The target is NADH dehydrogenase [ubiquinone] 1 alpha subcomplex assembly factor 3 from Pacificimonas.

Target sequence: MGLQKADAPDGAKLIAGLRGDRFVADGEARAGAFLIWPDGIADVALDDIAALDERVLAPILELDPPRDVILIGSGAAMAWPNMDVLAALRERGLGPEVMDSRAAARTYNLLVAEDRAIAALILPLR

Starting antibody Fv, numbered sequentially along each chain: VH: QVQLVQSGAEVKKPGSSVKVSCKASGGIFSIYGYSWVRQAPGQGLEWMGGISLIKGTLNYAQKFQGRVTITADESTSTAYMELSSLRSEDTAVYYCARSTSDGGGFFFWGQGTLVTVSS VL: DIQMTQSPSSLSASVGDRVTITCRASQSISKGLNWYQQKPGKAPKLLIYAASTLNSGVPSRFSGSGSGTDFTLTISSLQPEDFATYYCQQSYSGSLTFGQGTKVEIK

Folding the sequences together gives this model.
Amino acid sequence: MGLQKADAPDGAKLIAGLRGDRFVADGEARAGAFLIWPDGIADVALDDIAALDERVLAPILELDPPRDVILIGSGAAMAWPNMDVLAALRERGLGPEVMDSRAAARTYNLLVAEDRAIAALILPLR
Amino acid sequence: QVQLVQSGAEVKKPGSSVKVSCKASGGIFSIYGYSWVRQAPGQGLEWMGGISLIKGTLNYAQKFQGRVTITADESTSTAYMELSSLRSEDTAVYYCARSTSDGGGFFFWGQGTLVTVSS
Amino acid sequence: DIQMTQSPSSLSASVGDRVTITCRASQSISKGLNWYQQKPGKAPKLLIYAASTLNSGVPSRFSGSGSGTDFTLTISSLQPEDFATYYCQQSYSGSLTFGQGTKVEIK
């Protein structure tokens, strides 16, 4: 996987790859689900994408500038959250996009390299 | 929900060109890849080419190189495929399809556009 | 271009049968292999991607296996709604290719 870490703004948080089945971000192999954006990272308690609600996303909902894109990585396989959550994010003017976590991680890094206002929720592969 | 809505069926004469559109809704157009796949009557699926908007890449199948042009208009969230120098064997249903940034599986497909080439 | 060869080209089976379709790539494509189902008059539907990952909403009787050059789609217990044509497709290279298709007919 040819993620372009060198093209991102200095100090931006990226998803560096996998160690085993765990995503490596902010220098650590993450044990569970997390939120990531260029300026921050936060662990969240979410095992199943179907249980997602807006409260899980709280750290990224009020970021300034507002996020143009919110990637939702559903885990090892593509799966959908409750559609009410997606509708609520759209009503806030946020751009939710759902894909499996590997695709979300790669897309996140590409968008950070373009200096976009991006955040991602990444569910673990296991 | 993601939808890909294609332009309507066309009847064309040999030697002419056809341009098929694919309007995407239900997502952010610029972070995906869009491909064109055709299927002649009674035949299998044939990939013609695709554009990855997030990577800024454009690829054509060798068979169609020089006759196919794939473009996208981000302001209207619409992908296009134009096939020139049409022949009777170009009679087919033309599908657009969306993939993620790495050009993986085609998770969403348009409804298809029948193009008939006859004299 | 990477050539994708499916076999068989067609088969007939009864409801409840285990069905196996194979796909061979002309060179290694790692796990860059997808499977689609297509019914007459409809667009294809993605069943499996990355060789073995089931797409959302696809019944668990469908499974995929393989890596490298040899791949298999299995339907563990054929249902009446599984009458369709199945295609493999490599997404390893920038020039994607489909197999020729396998038509599954129910006896």
């Amino acid at each position: 996987m040819g993620l372009q870490k060198a093209d991102a703004p200095d100090g931006a948080k990226l998803i560096a790859g996998l160690r085993g089945d765990r995503f490596v971000a902010d220098g650590e192999a993450r044990a569970g689900a997390f939120l990531i954006w260029p300026d921050g990272i936060a662990d969240v308690a979410l095992d199943d994408i179907a249980a997602l609600d807006e409260r899980v996303l709280a750290p990224i909902l009020e970021l300034d500038p507002p996020r143009d894109v919110i990637l939702i990585g559903s885990g090892a396989a593509m799966a959908w959250p409750n559609m009410d959550v997606l509708a609520a994010l759209r009503e806030r003017g946020l751009g939710p996009e759902v894909m499996d976590s590997r695709a979300a991680a790669r897309t996140y890094n590409l968008l950070v390299a373009e200096d976009r206002a991006i955040a991602a929720l990444i569910l673990p592969l296991r | 929900q993601v939808q890909l809505v294609q332009s309507g069926a066309e009847v064309k004469k040999p030697g002419s060109s056809v341009k098929v559109s694919c309007k995407a809704s239900g997502g952010i157009f610029s972070i995906y890849g869009y491909s064109w796949v055709r299927q002649a009557p009674g035949q299998g699926l044939e990939w013609m080419g695709g554009i990855s908007l997030i990577k800024g890449t454009l690829n054509y199948a060798q068979k169609f190189q020089g006759r196919v042009t794939i473009t996208a208009d981000e302001s209207t969230s619409t992908a296009y495929m134009e096939l020139s120098s049409l022949r009777s064997e170009d009679t087919a249903v033309y599908y657009c399809a969306r993939s993620t940034s790495d050009g993986g599986g085609f998770f969403f497909w348009g409804q298809g556009t029948l193009v008939t080439v006859s004299s | 271009d990477i050539q994708m060869t499916q076999s068989p080209s067609s088969l007939s089976a009864s409801v409840g049968d285990r069905v196996t379709i194979t796909c061979r790539a002309s060179q290694s494509i790692s796990k860059g292999l997808n499977w689609y189902q297509q019914k007459p008059g409809k667009a294809p539907k993605l069943l499996i991607y990355a060789a073995s990952t089931l797409n959302s909403g696809v019944p668990s009787r469908f499974s995929g296996s393989g890596s490298g050059t040899d791949f298999t789609l299995t339907i563990s217990s054929l249902q009446p709604e599984d009458f369709a044509t199945y295609y493999c497709q490599q997404s390893y290279s920038g020039s994607l290719t489909f197999g020729q298709g396998t038509k599954v007919e129910i006896k």

All structures and binding effects here are computed predictions, still to be tested by experiment.

## Candidate 1

The starting Fv, the first reference, received VH D102I, VH F108M and VL Y49R. VH Asp102 had formed a salt bridge with target Arg106, and VH Phe108 had rested on target Trp80. VL Tyr49, a framework residue, had hydrogen-bonded to target Asp100 and the Met78 backbone.

This variant's interface was predicted to bind far worse. The Fv docked differently, with neither new VH residue in lasting contact and VL Arg49 reaching target Asp68 and the Pro66 backbone. Losing several anchors together probably undid the original arrangement.

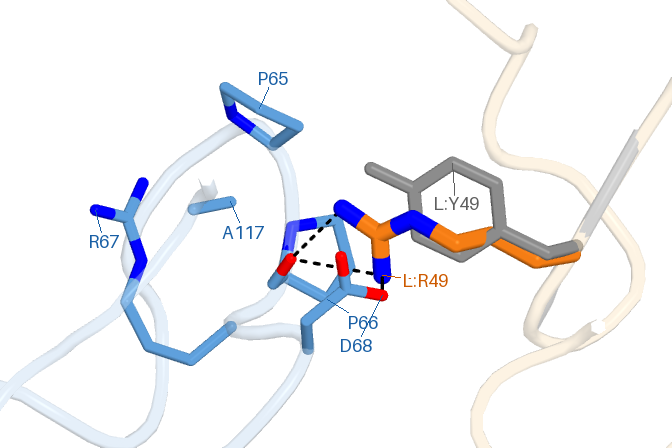
VL Y49R near target Pro66 and Asp68, with the old binder overlaid on the new pose (old side chain gray, new orange, target residues blue). Dashes in these pictures mark polar contacts in a single prediction; the text goes by what most predictions agree on, which may be fewer bonds.

## Candidate 2

VH I31V, Y32W and T100S were combined with VL Y49R. VH Ile31 had touched target Glu97 and Leu111, VH Tyr32 had hydrogen-bonded to Glu97 and leaned on Met99, and VH Thr100 had met Ala103. VL Tyr49 again gave up its hydrogen bonds.

Predicted recognition of the target was much poorer. No reliable binding mode emerged, so the loss could not be traced to one substitution.

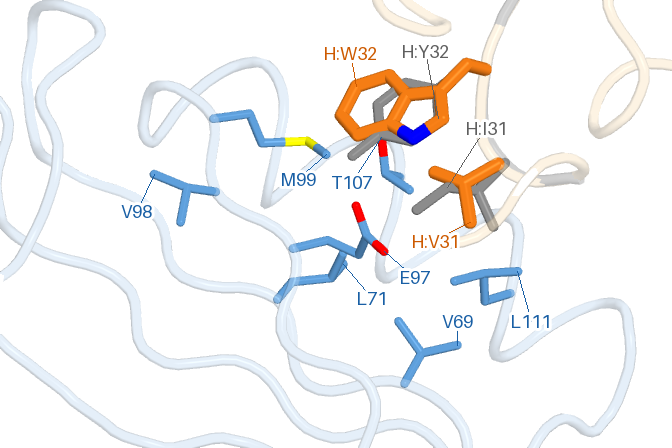
VH I31V and Y32W overlaid on the reference pose near target Glu97, Met99 and Leu111.

## Candidate 3

VL Y49R was next joined by VH I28D, Y32F and T100D. VH Ile28 had lain against target Val69, Gly95 and Glu97, hydrogen-bonding to Glu97 through its backbone. The other sites had faced target Glu97, Met99, Ala103 and the Met78 and Asp100 pair.

In silico, affinity fell far below the reference, and the placement was uncertain. Aspartates may have been poorly suited to nonpolar surfaces, especially beside the acidic target Glu97.

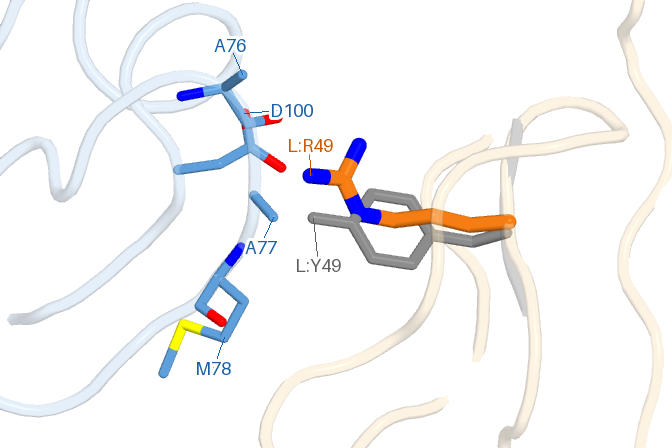
VL Y49R overlaid on the reference pose near target Met78 and Asp100.

## Candidate 4

The same sites were changed with VH I28V, Y32P and T100D and VL Y49Q, again replacing residues that touched target Glu97, Ala103 and Asp100.

The predicted affinity trailed the reference by a wide margin, with no dependable pose. Proline might have distorted CDR-H1, but this candidate also shared the loss of VL Tyr49 with all its predecessors.

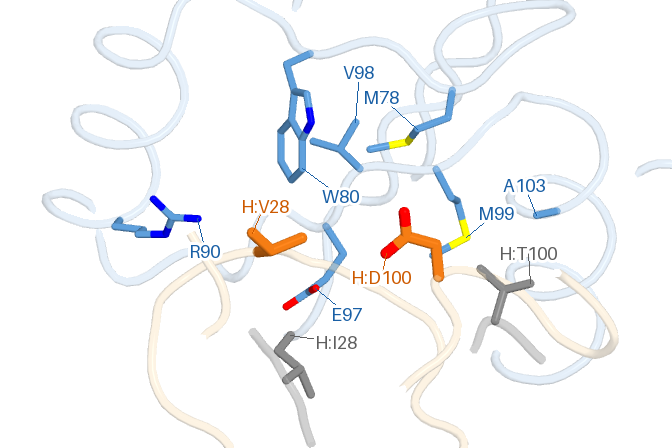
VH I28V and T100D overlaid on the reference pose near target Glu97, Met99 and Ala103.

## Candidate 5

CDR-H2 received VH I54L and G56K. VH Ile54 had packed against Leu110 and Leu111 on a target helix, while VH Gly56 had made no lasting contact.

This sequence was predicted to bind more tightly and became the reference. VH Leu54 kept both leucine contacts, and VH Lys56 formed a salt bridge with target Glu114. Adding a charge pair beside preserved hydrophobic packing plausibly explained the gain, although neither substitution was tested alone.

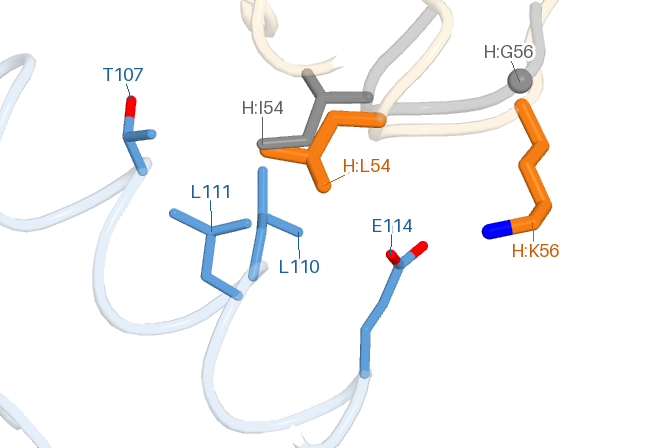
VH I54L and G56K beside target Leu110, Leu111 and Glu114.

## Candidate 6

VH I28T and K56R altered the isoleucine lying on target Val69, Gly95 and Glu97 and the lysine paired with target Glu114.

The modelled interface bound about as well as before, and the reference stayed. VH Arg56 preserved the salt bridge. VH Thr28 lost Val69 and Gly95 but kept the backbone bond to Glu97 and added another hydrogen bond to it, perhaps an even trade.

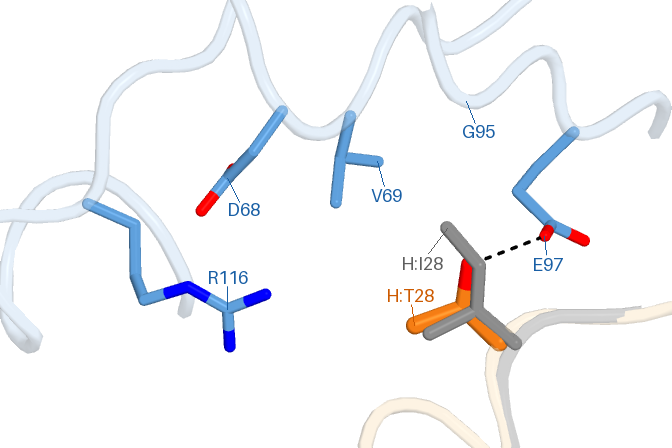
VH I28T beside target Val69, Gly95 and Glu97.

## Candidate 7

VH F107K accompanied VL Y49K, T53S and N55D. VH Phe107 and VL Tyr49 had both engaged target Met78, VL Asn55 had grazed it, and VL Thr53 had rested on target Ala77.

Computed recognition was far poorer, and the Fv could not be placed reliably. Surrounding a greasy methionine with charges instead of aromatic rings was probably unfavorable.

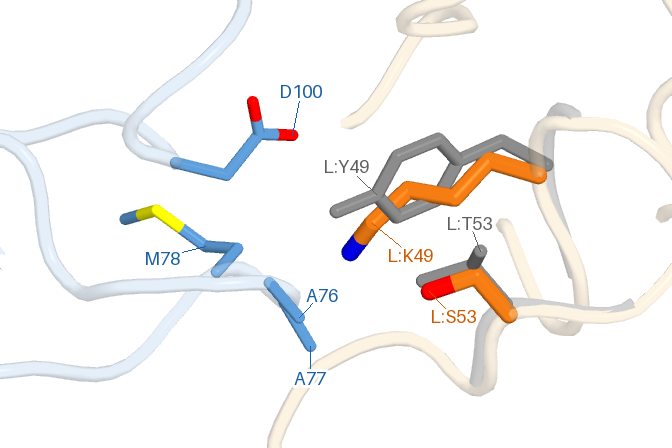
VL Y49K and T53S overlaid on the reference pose near target Ala77, Met78 and Asp100.

## Candidate 8

VH G27Y, I28L, I31L and F107I were tried together. VH Gly27 had brushed target Glu97, both VH isoleucines had packed against it, and VH Phe107 had covered target Met78.

In silico, affinity declined sharply, leaving no trustworthy pose. The new side chains were all largely hydrophobic, so shape or loop conformation may have mattered more than polarity.

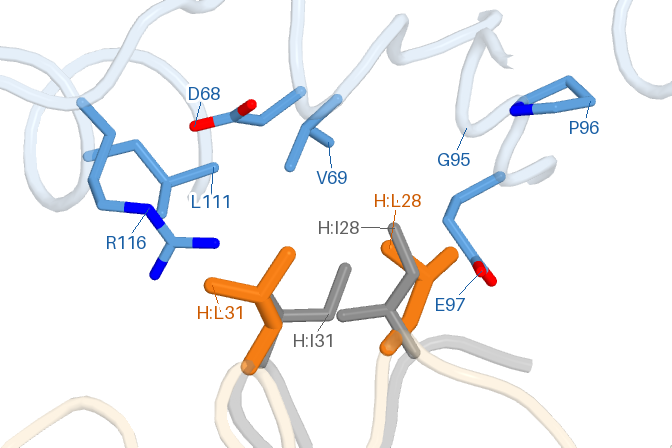
VH I28L and I31L overlaid on the reference pose near target Val69, Glu97 and Leu111.

## Candidate 9

VL Y49F removed the hydroxyl from the tyrosine bonded to target Met78 and Asp100, while VL N55Q lengthened a residue that skimmed Met78.

The pair's predicted affinity trailed the reference. VL Phe49 packed against target Ala77 and Asp100 without either hydrogen bond, VL Gln55 made only glancing contacts, and VL Ser56 gained target Ala79. The extra packing apparently could not replace the hydroxyl.

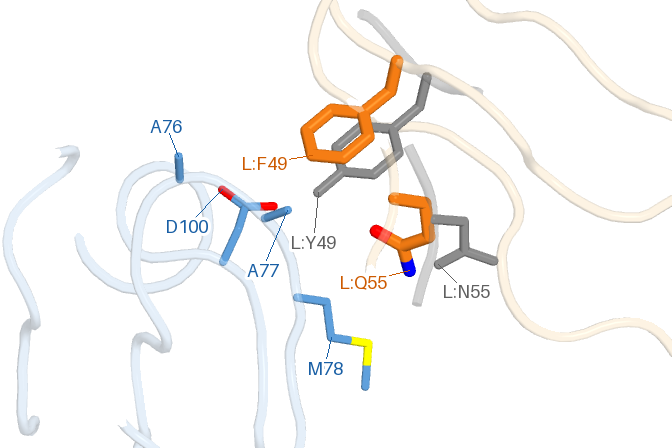
VL Y49F and N55Q beside target Ala77, Met78 and Asp100.

## Candidate 10

VH G33A and S101P were combined with VL T53I and L96Y. In the reference, VH Ser101 had only brushed target Thr107 and Leu110, and VL Thr53 had touched target Ala77. VH Gly33 and VL Leu96 had lacked stable target contacts.

This sequence was predicted to bind more tightly and became the reference. VH Pro101 settled against target Thr107 and VL Ile53 stayed on Ala77, while VH Ile31 lost Leu111. VH Ala33 and VL Tyr96 still made no lasting contact. Proline may have stiffened CDR-H3, but the contacts did not establish which change helped.

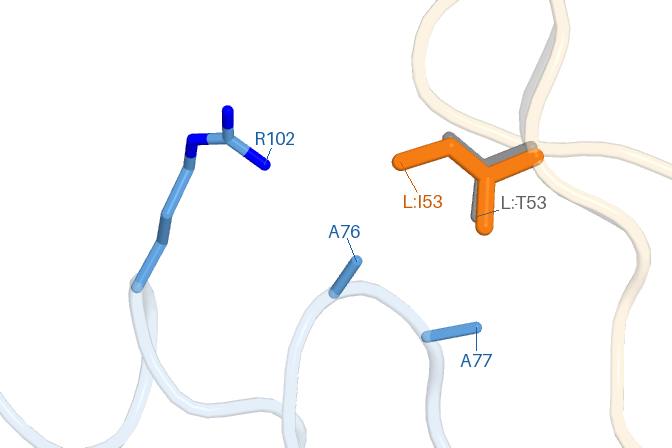
VL T53I beside target Ala76 and Ala77.

## Candidate 11

VH Y32F and T100V came with VL I53L. VH Tyr32 had hydrogen-bonded to target Glu97 and touched Met99, VH Thr100 had lain on Met99 and Ala103, and VL Ile53 had met Ala77.

The interface was predicted to bind better, making this the reference. VH Phe32 and Val100 kept their packing despite the lost hydrogen bond. VL Leu53 only grazed target Ala76 and Ala77, while VL Tyr49 and Ser56 gained packing against target Asp100 and Met78, respectively. Shedding two hydroxyls around target Met99 may have made that patch easier to bury. Y32F had also appeared in candidate 3, showing how companion substitutions can obscure a usable change.

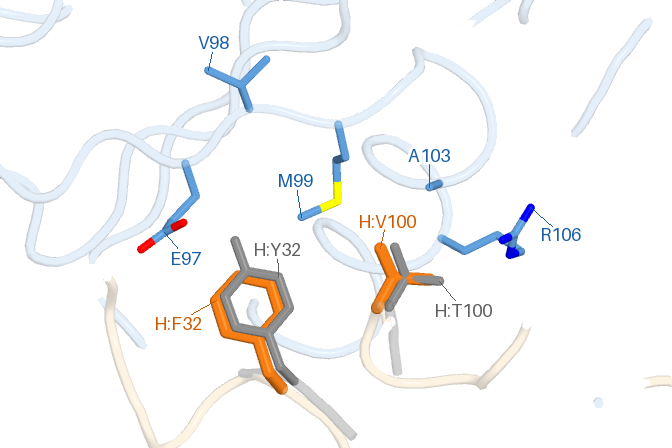
VH Y32F and T100V beside target Glu97, Met99 and Ala103.

## Candidate 12

VH G27L was paired with VL Y49F. The VH glycine had skimmed target Glu97, and the VL tyrosine had both packed against and hydrogen-bonded to target Met78 and Asp100.

Predicted recognition was much poorer, with no convincing pose. The drop exceeded that of candidate 9, hinting that bulk at VH position 27 added to the cost of the missing hydroxyl, though the references differed.

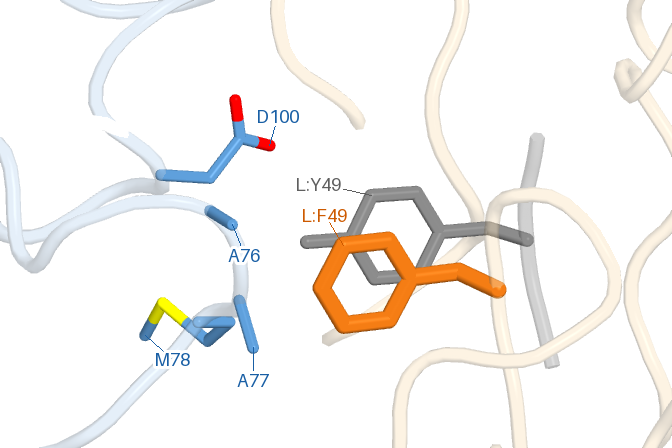
VL Y49F near target Met78 and Asp100.

## Candidate 13

VH I28L, VH F32Y and VL N55R were introduced. VH Ile28 had covered target Val69, Gly95 and Glu97, VH Phe32 had touched Glu97 and Met99, and VL Asn55 had grazed Met78.

In silico, affinity dropped steeply. VH Leu28 retained only its backbone bond, VH Tyr32 regained a hydrogen bond to Glu97 but lost Met99, and VL Arg55 had no lasting contact. Packing against target Trp80, Asp100 and Met78 also diminished elsewhere, suggesting a general loosening that one hydrogen bond could not offset.

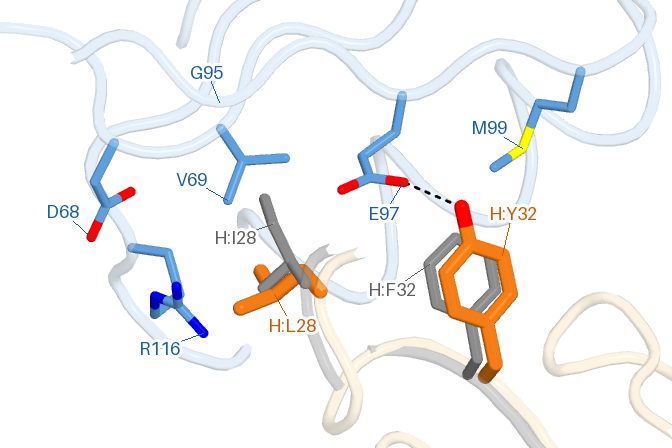
VH I28L and F32Y beside target Val69, Glu97 and Met99.

## Candidate 14

VH L54I accompanied VL Y49W and N55H. VH Leu54 had contacted target Leu110, Leu111 and Glu114, while VL Tyr49 and, faintly, Asn55 had met target Met78.

The computed affinity fell well short of the reference, and the pose was unresolved. Isoleucine had been accommodated in the starting VH, so the VL changes, particularly the bulky tryptophan, were likelier causes.

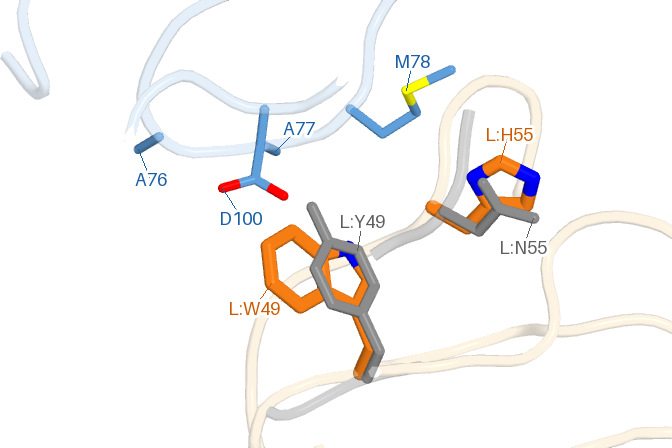
VL Y49W and N55H near target Ala77, Met78 and Asp100.

## Candidate 15

VH I28T and P101V replaced the isoleucine against target Val69, Gly95 and Glu97 and the proline against target Thr107.

This sequence was predicted to bind far more loosely, without a reliable pose. Since I28T had been tolerated in candidate 6, suspicion fell on losing the proline, although the surrounding sequence had also changed.

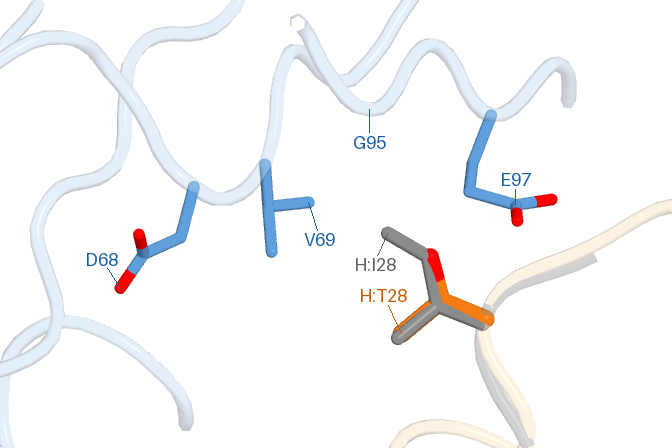
VH I28T overlaid on the reference pose near target Val69, Gly95 and Glu97.

## Candidate 16

VH S30R was combined with VL L54F and S56N. VH Ser30 had brushed target Arg116, VL Leu54 had skimmed Ala77 and Met78, and VL Ser56 had rested on Met78.

The modelled interface bound far worse, and the Fv shifted. VH Arg30 formed a salt bridge with target Glu114 but lay near the like-charged Arg116. VL Asn56 moved to target Trp80, while VL Phe54 remained peripheral. Repulsion and displacement may have outweighed the new charge pair.

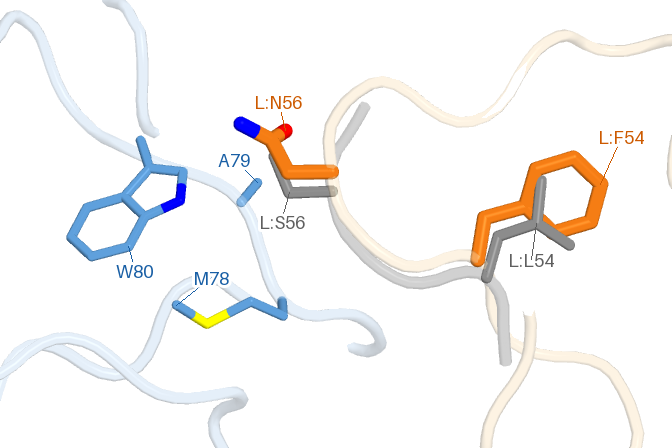
VL L54F and S56N beside target Met78, Ala79 and Trp80.

## Candidate 17

VH V100W, P101S and D102Y came with VL L54I. VH Val100 had touched target Met99 and Ala103, VH Pro101 had met Thr107, and VH Asp102 had paired with Arg106. VL Leu54 had grazed target Ala77 and Met78.

Predicted recognition was much poorer, and no credible pose emerged. Large aromatics probably crowded the target helix while also removing the salt bridge.

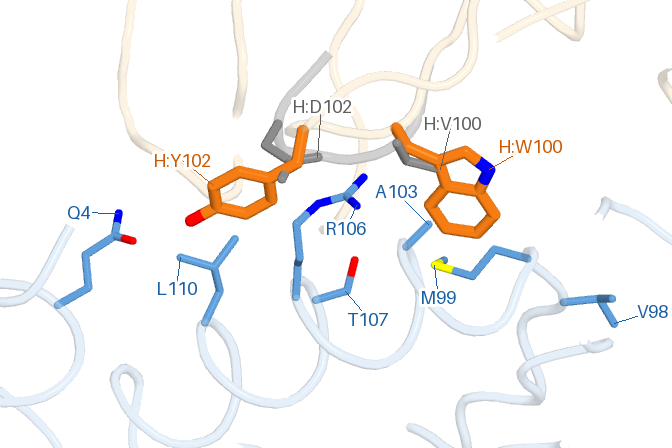
VH V100W and D102Y overlaid on the reference pose near target Met99, Ala103 and Arg106.

## The resulting design

Candidate 11 was the best overall, with a confidently modelled interface and far better predicted binding than the start. It carried VH Y32F, G33A, I54L, G56K, T100V and S101P, with VL T53L and L96Y.

Final sequence: VH: QVQLVQSGAEVKKPGSSVKVSCKASGGIFSIFAYSWVRQAPGQGLEWMGGISLLKKTLNYAQKFQGRVTITADESTSTAYMELSSLRSEDTAVYYCARSVPDGGGFFFWGQGTLVTVSS VL: DIQMTQSPSSLSASVGDRVTITCRASQSISKGLNWYQQKPGKAPKLLIYAASLLNSGVPSRFSGSGSGTDFTLTISSLQPEDFATYYCQQSYSGSYTFGQGTKVEIK

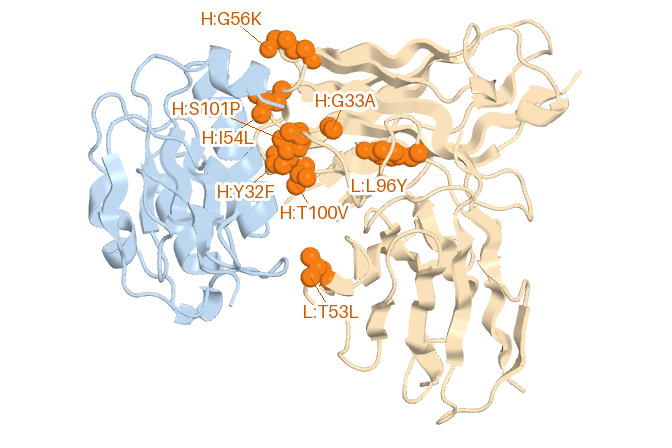
The final complex, with the target pale blue, the binder pale orange and side chains that differ from the start as orange spheres.

## What this target wants

Along the target helix, the predictions favored compact nonpolar side chains accompanied by matched charges. VH Val100 and Pro101 covered target Ala103 and Thr107, and VH Leu54 and Lys55 lay against Leu110. VH Asp102 paired with target Arg106, and a basic residue at VH position 56 paired with Glu114.

On the target strand, they favored VH Ile28, Ile31 and Phe32 around Glu97, with the phenylalanine also reaching Met99. The target loops were best served by aromatics: VH Phe107 on Met78, VH Phe108 on Trp80, and VL Tyr49 hydrogen-bonded to Asp100 and the Met78 backbone. Every candidate that replaced this tyrosine was predicted to bind worse, though each carried other substitutions too.

With the same caveat, the predictions argued against bulk at VH positions 27 and 100, leucine or aspartate at VH position 28, loss of VH Asp102, new charges around target Met78, and a positive charge beside target Arg116.